# Reading a nanobody's interface with a phage protein

The target is a phage protein, or possibly one domain of it: MNNTIENVKITKTFLGREDHGILTCYLTVEGYGFGVSIGGYCLDKYDEHKKKRVAFHKSFELIDRILEVAGANSWEELQGKYIRVKSNGFGGRVTKIGNLIKDDWLDFDTFFKEETDE

The starting nanobody, numbered sequentially along its chain, is: EVKLVESGGGLVQPGGSLRLSCAASGSTSPLPLMGWYRQTPGKQRDLVADIFVDGNAHYGDSVKGRFTISRDNTKNTVYLQMNSLKPEDTAVYYCYGVSDDQTIYWGQGTQVTVSS

All structures and binding effects here are computed, and only experiments could confirm them.

## Round 1: P to W at position 32

Problem: I would appreciate your view: does P to W at position 32 make the nanobody stick better to the target?

Solution: No, predicted binding is far worse than for the starting design, which remains the running best. The binder's P32, in CDR1, rests against target I101. With tryptophan there, no reliable bound arrangement emerges. Proline is compact and restrains its loop, so a large, rigid ring may crowd the site or alter the loop's shape.

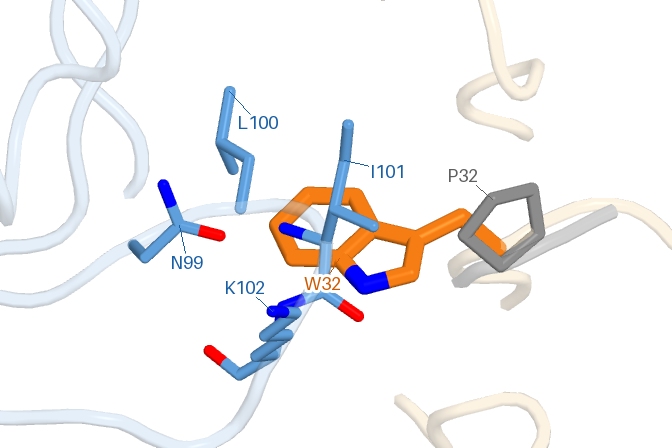
P to W at position 32 is overlaid on the earlier pose, with the old side chain gray, the new one orange, and target N99, L100, I101 and K102 blue. The close-ups each come from a single predicted structure, whose polar contacts are dashed; the discussion ignores those that don't recur across predictions.

## Round 2: F to D at position 52

Problem: Does F to D at position 52 hurt binding?

Solution: Yes, it hurts predicted binding badly. The binder's F52, in CDR2, lies against target R84 and the stretch from L100 to D103. With aspartate, the nanobody cannot be placed with confidence. A short, charged group probably cannot replace a ring that covers both hydrophobic side chains and the carbon stems of charged ones.

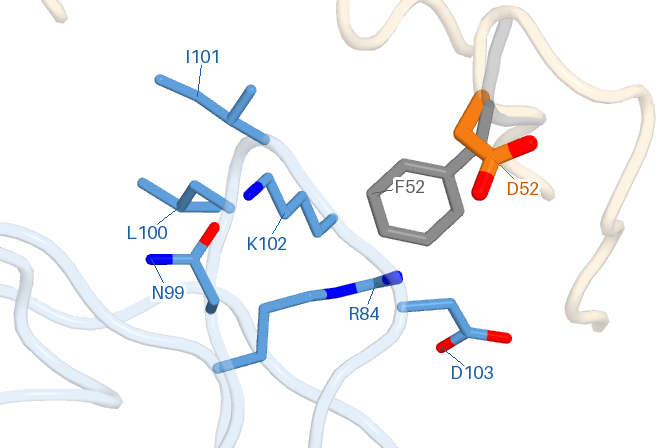
F to D at position 52 is overlaid on the earlier pose, beside target R84 and N99 through D103.

## Round 3: P to F at position 32

Problem: Is P to F at position 32 expected to enhance affinity or reduce it?

Solution: It is expected to reduce it sharply. Proline's contact with target I101 gives way to an uncertain complex, just as with tryptophan. The shared result suggests that this part of CDR1 accommodates aromatic rings poorly.

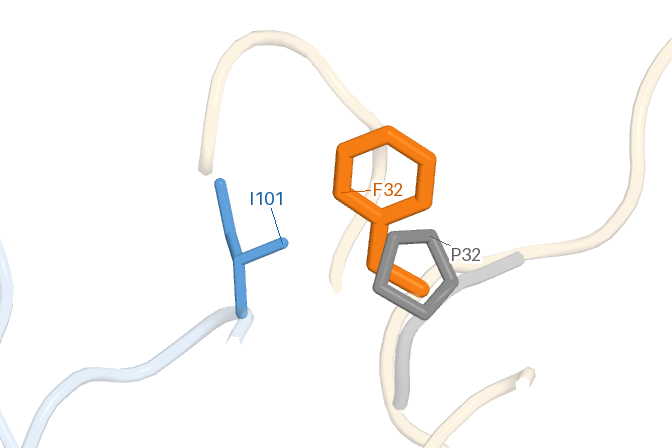
P to F at position 32 is shown with target I101.

## Round 4: L to A at position 33

Problem: How would you characterise the effect of L to A at position 33?

Solution: Unfavourable: modelled binding suffers. The binder's L33, in CDR1, only grazes target R84 and L100, and alanine keeps just the light touch on L100. Elsewhere, binder Q44 and V98 gain contacts with target F90 and L100 respectively, while binder D46 comes close to the similarly charged target E6. That repulsion, or lost support for neighbouring side chains, may outweigh the gains.

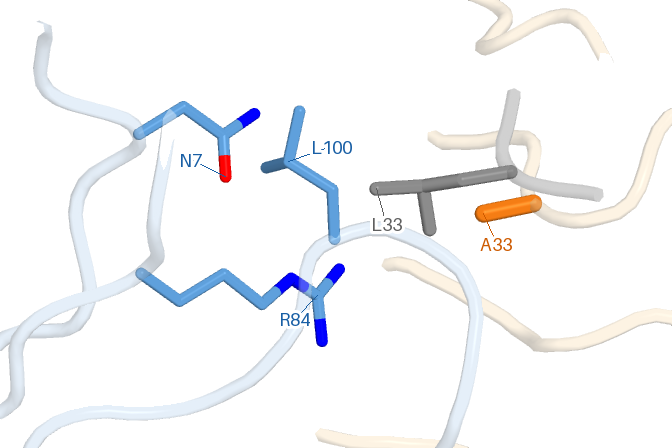
L to A at position 33 is shown with target N7, R84 and L100.

## Round 5: P to E at position 32

Problem: What do you think: does P to E at position 32 give the nanobody a better grip?

Solution: No, it makes predicted binding worse. Glutamate sits against target I101 as proline does, so the contacts do not explain the decline. One possibility is that an acid is costly to hold beside this hydrophobic residue without a polar partner.

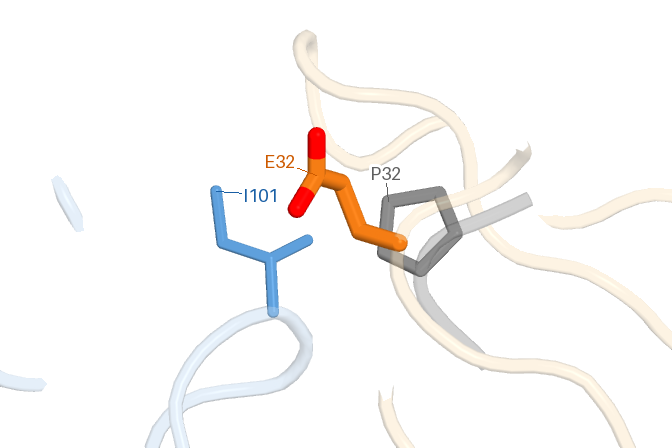
P to E at position 32 appears beside target I101.

## Round 6: H to R at position 58

Problem: Does H to R at position 58 harm binding?

Solution: Yes, the computed harm is large. The binder's H58, in CDR2, leans on target I5, whereas the arginine variant finds no convincing placement. The mutation trades a flat ring for a long, positively charged chain, which may fit I5 less well and be repelled by nearby target R84.

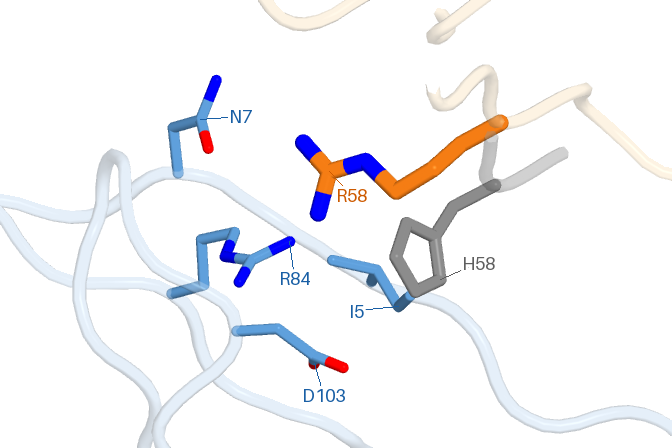
H to R at position 58 is shown with target I5, N7, R84 and D103.

## Round 7: Y to N at position 59

Problem: Should we expect Y to N at position 59 to raise affinity or lower it?

Solution: It is expected to do neither, and the starting design stays the running best. The binder's Y59, in CDR2, merely brushes target N3, and asparagine makes no consistent contact. Binder Q102 also loses its contact with target I101, at no evident cost. The side chain at position 59 seems to contribute little to the interface.

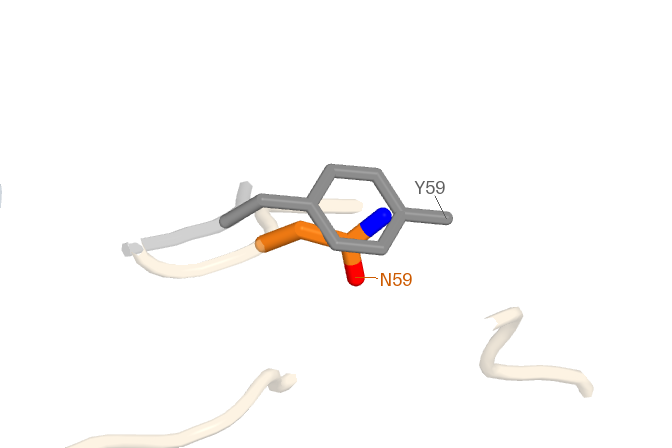
Y to N at position 59 is shown with no target residue close enough to draw.

## Round 8: H to Y at position 58

Problem: Characterise the effect of H to Y at position 58 on binding.

Solution: Favourable: predicted binding improves, and this variant becomes the running best. Tyrosine keeps histidine's contact with target I5 and also reaches target D103 and W105, touching and hydrogen bonding to both. The likely advantage is that it preserves a flat ring while carrying a hydroxyl out to polar partners that histidine does not engage.

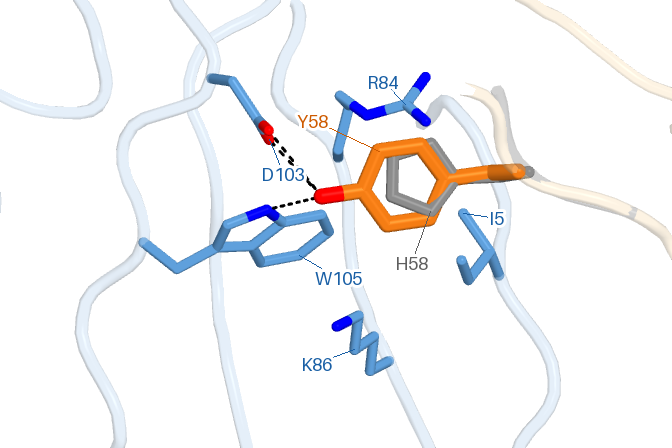
H to Y at position 58 is shown among target I5, R84, K86, D103 and W105.

## Round 9: P to R at position 32

Problem: With binder Y58 carried forward, would you say P to R at position 32 makes the nanobody stick better?

Solution: No, modelled binding stays roughly where it is, so proline is retained. Arginine keeps the contact with target I101 and adds a hydrogen bond to its backbone. Meanwhile, binder Y58 gains a bond to the backbone of target I5 but loses its hold on target D103 and its hydrogen bond to target W105. These changes may cancel. Since a long, flexible side chain is tolerated here, size alone seems not to explain the aromatic results.

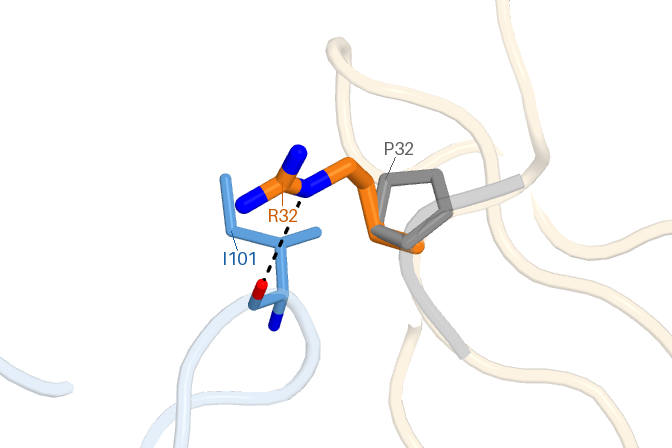
P to R at position 32 appears next to target I101.

## Round 10: N to Y at position 56

Problem: Does N to Y at position 56 weaken binding?

Solution: Yes, predicted binding is much weaker. The binder's N56, in CDR2, hydrogen bonds to target D103, while tyrosine only rests against it. Binder V98 gains contact with target L100 and binder W106 bonds to target Y32, but these do not rescue the design. The short amide probably offers the acid a donor at a distance that tyrosine cannot match.

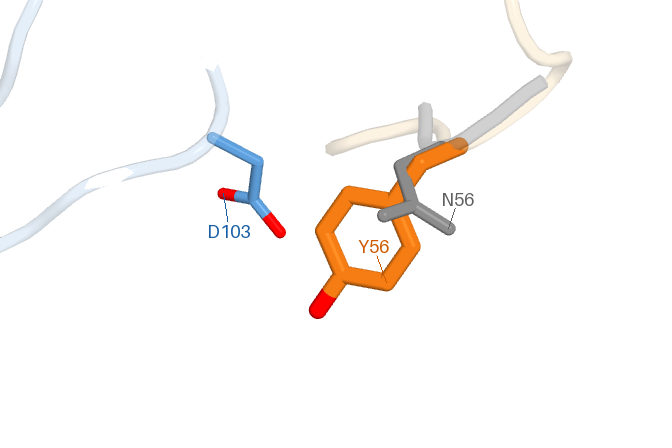
N to Y at position 56 is shown with target D103.

## Round 11: Q to R at position 102

Problem: Is Q to R at position 102 expected to be affinity-enhancing or affinity-reducing?

Solution: It is expected to be enhancing, and R102 joins Y58 in the running best. In CDR3, glutamine contacts only target I101. Arginine keeps that contact, extends to target G71 and hydrogen bonds to target N99, while binder V98 settles against target L100. Its long stem and hydrogen-donating tip appear to suit these loops. No salt bridge appears, so reach and bonding are likelier explanations than charge pairing.

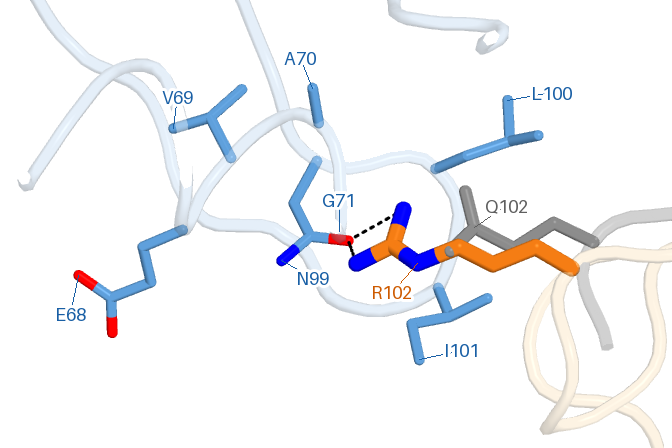
Q to R at position 102 is shown with target E68 through G71 and N99 through I101.

## Round 12: D to Q at position 50

Problem: I would welcome your opinion: does D to Q at position 50 help the nanobody hold its target?

Solution: No, computed binding becomes far worse. In the running best, D50 of CDR2 forms a salt bridge with target R84 and a hydrogen bond with target N7. With glutamine, the complex has no dependable structure. Glutamine is both neutral and longer, and either difference could disrupt this pairing.

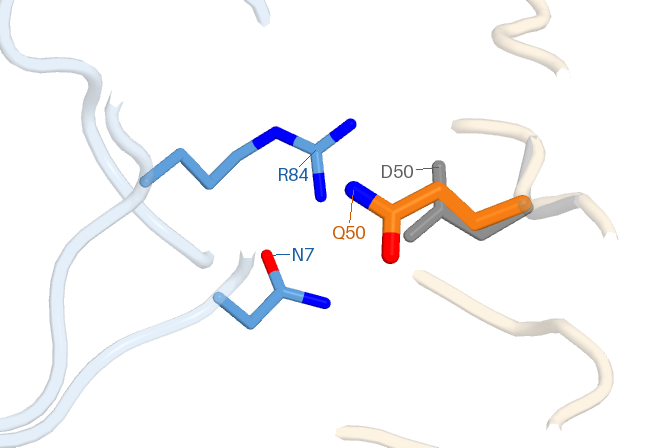
D to Q at position 50 is overlaid on the earlier pose, with target N7 and R84.

## Round 13: R to L at position 102

Problem: Does R to L at position 102 hurt binding?

Solution: Yes, the predicted loss is large. Leucine still meets target I101 but gives up arginine's contact with target G71 and its bond to target N99. Binder V98 gains contact with I101, yet more distant hydrogen bonds disappear: those from the backbones of binder L47 and D61 to target N3, and from binder D50 to target N7. Arginine may therefore help seat the whole nanobody in a way that hydrophobic contact alone does not.

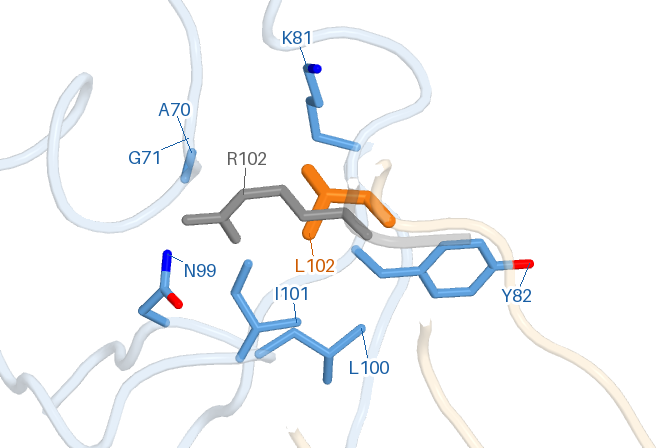
R to L at position 102 is shown with target A70, G71, K81, Y82 and N99 through I101.

## Round 14: Y to S at position 96

Problem: Would you expect Y to S at position 96 to increase affinity or decrease it?

Solution: A decrease is expected. The binder's Y96, in CDR3, hydrogen bonds to target N7, whereas serine makes no lasting target contact. Binder L33 also parts from target L100, and binder L47 loses its contact with target E6 and its backbone bond to target N3. Both side chains carry a hydroxyl, but presumably only tyrosine holds it far enough out.

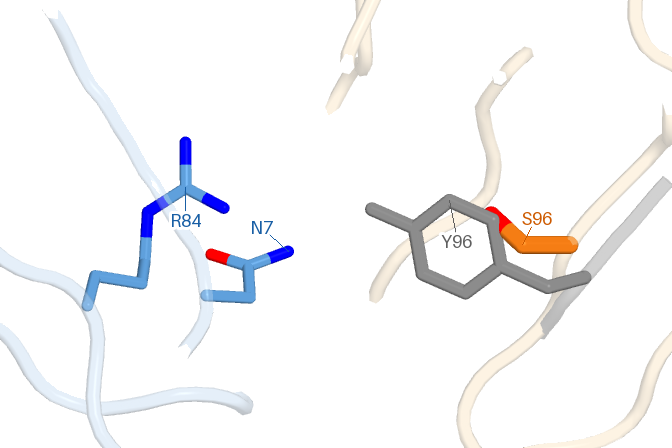
Y to S at position 96 is shown with target N7 and R84.

## Round 15: D to L at position 50

Problem: Describe the effect of D to L at position 50 on binding.

Solution: Strongly unfavourable: predicted binding suffers greatly. Aspartate's links to target N7 and R84 give way to a complex whose arrangement is uncertain. Leucine branches much as aspartate does, but its side chain offers neither charge nor hydrogen bonds, which suggests that shape is not enough here.

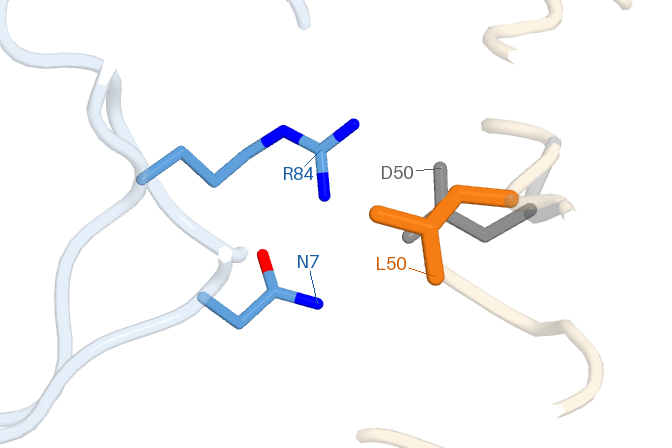
D to L at position 50 is laid onto the earlier pose, beside target N7 and R84.

## Round 16: D to N at position 50

Problem: In your view, does D to N at position 50 make the nanobody bind more tightly?

Solution: No, modelled binding is far worse, again with no trustworthy placement. Asparagine is nearly the size of aspartate and could in principle still hydrogen bond to target N7, but it cannot form a salt bridge with target R84. Together with glutamine and leucine, it points to the negative charge as the feature that matters.

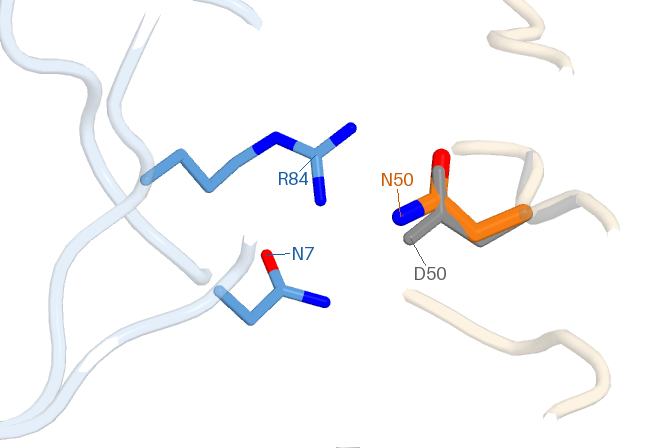
D to N at position 50 is superimposed on the earlier pose, near target N7 and R84.

## Round 17: F to Y at position 52

Problem: Does F to Y at position 52 impair binding?

Solution: Yes, predicted binding falls steeply. Phenylalanine lies against target R84, I101, K102 and D103. Tyrosine turns up in a different pose, touching target G80 and K81 and hydrogen bonding to their backbones and that of target Y82. Binder Y37 and D50 lose their bonds to target N7, and binder L47 leaves target E6. The original site may have no room or partner for the added hydroxyl, and the new bonds do not make up for the displacement.

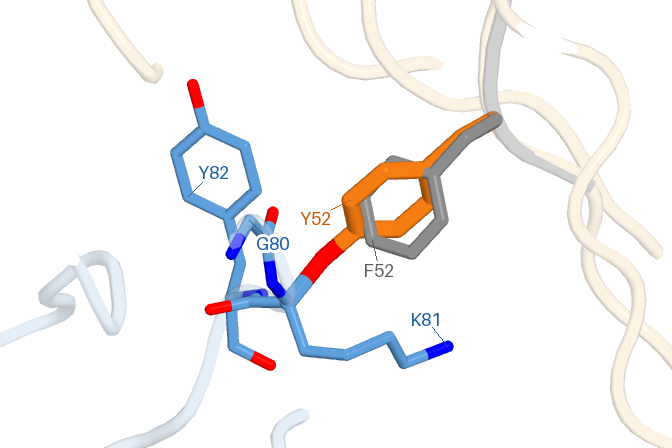
F to Y at position 52 is shown with the old binder laid onto the new pose, beside target G80, K81 and Y82.

## Round 18: V to A at position 98

Problem: How would you characterise V to A at position 98?

Solution: Unfavourable: computed binding suffers. Both valine and alanine at this CDR3 position touch target L100, but binder D61 loses its backbone hydrogen bond to target N3 and a bond to target T4. The smaller side chain probably covers L100 less fully, which may let the nanobody shift.

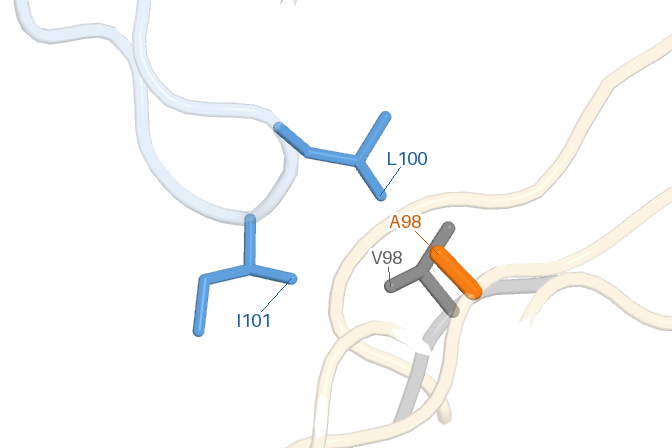
V to A at position 98 is shown with target L100 and I101.

## The overall best design

The best design carries H to Y at position 58 and Q to R at position 102. It is predicted to bind far better than the starting nanobody, and its interface is modelled with confidence.

Its sequence is: EVKLVESGGGLVQPGGSLRLSCAASGSTSPLPLMGWYRQTPGKQRDLVADIFVDGNAYYGDSVKGRFTISRDNTKNTVYLQMNSLKPEDTAVYYCYGVSDDRTIYWGQGTQVTVSS

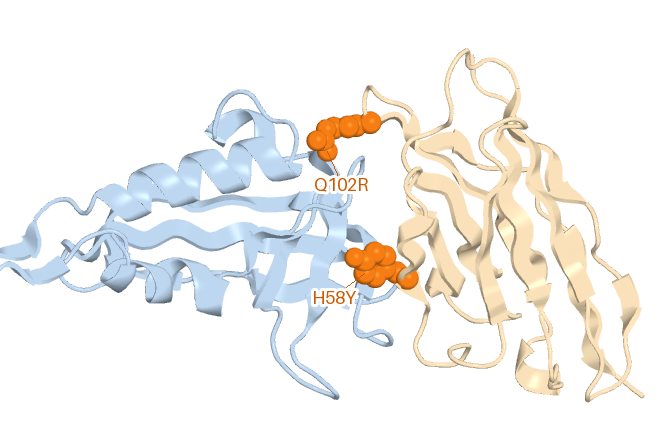
The final complex shows the target in pale blue and the nanobody in pale orange, with the changed side chains, Y58 and R102, as orange spheres.

## What this target wants from a binder

The predictions favour a closely matched CDR2. Binder position 50 calls for aspartate, facing target R84 and N7, and position 52 for phenylalanine, against target R84 and I101 through D103. Asparagine at 56 bonds to target D103, while tyrosine at 58 combines ring contact on target I5 with hydrogen bonds to target D103 and W105.

In CDR3, they favour side chains with enough reach: tyrosine at 96 for target N7, valine at 98 for target L100, and arginine at 102 for target G71, N99 and I101. In CDR1, leucine at 33 is preferred to alanine, and position 32 accepts proline or arginine. The binder's framework also takes part, with Y37, Q44, R45 and W106 around target Y32, and L47 and D61 along target N3 through E6, although no mutation tests these positions.

The predictions argue against neutralising position 50, putting an aromatic ring or glutamate at 32, and placing tyrosine at 56, arginine at 58 or leucine at 102. They also discourage shortening 33, 96 or 98. Even a conservative mutation deserves caution where the fit is close: one added hydroxyl at 52, or an amide in place of the acid at 50, brings a large predicted loss.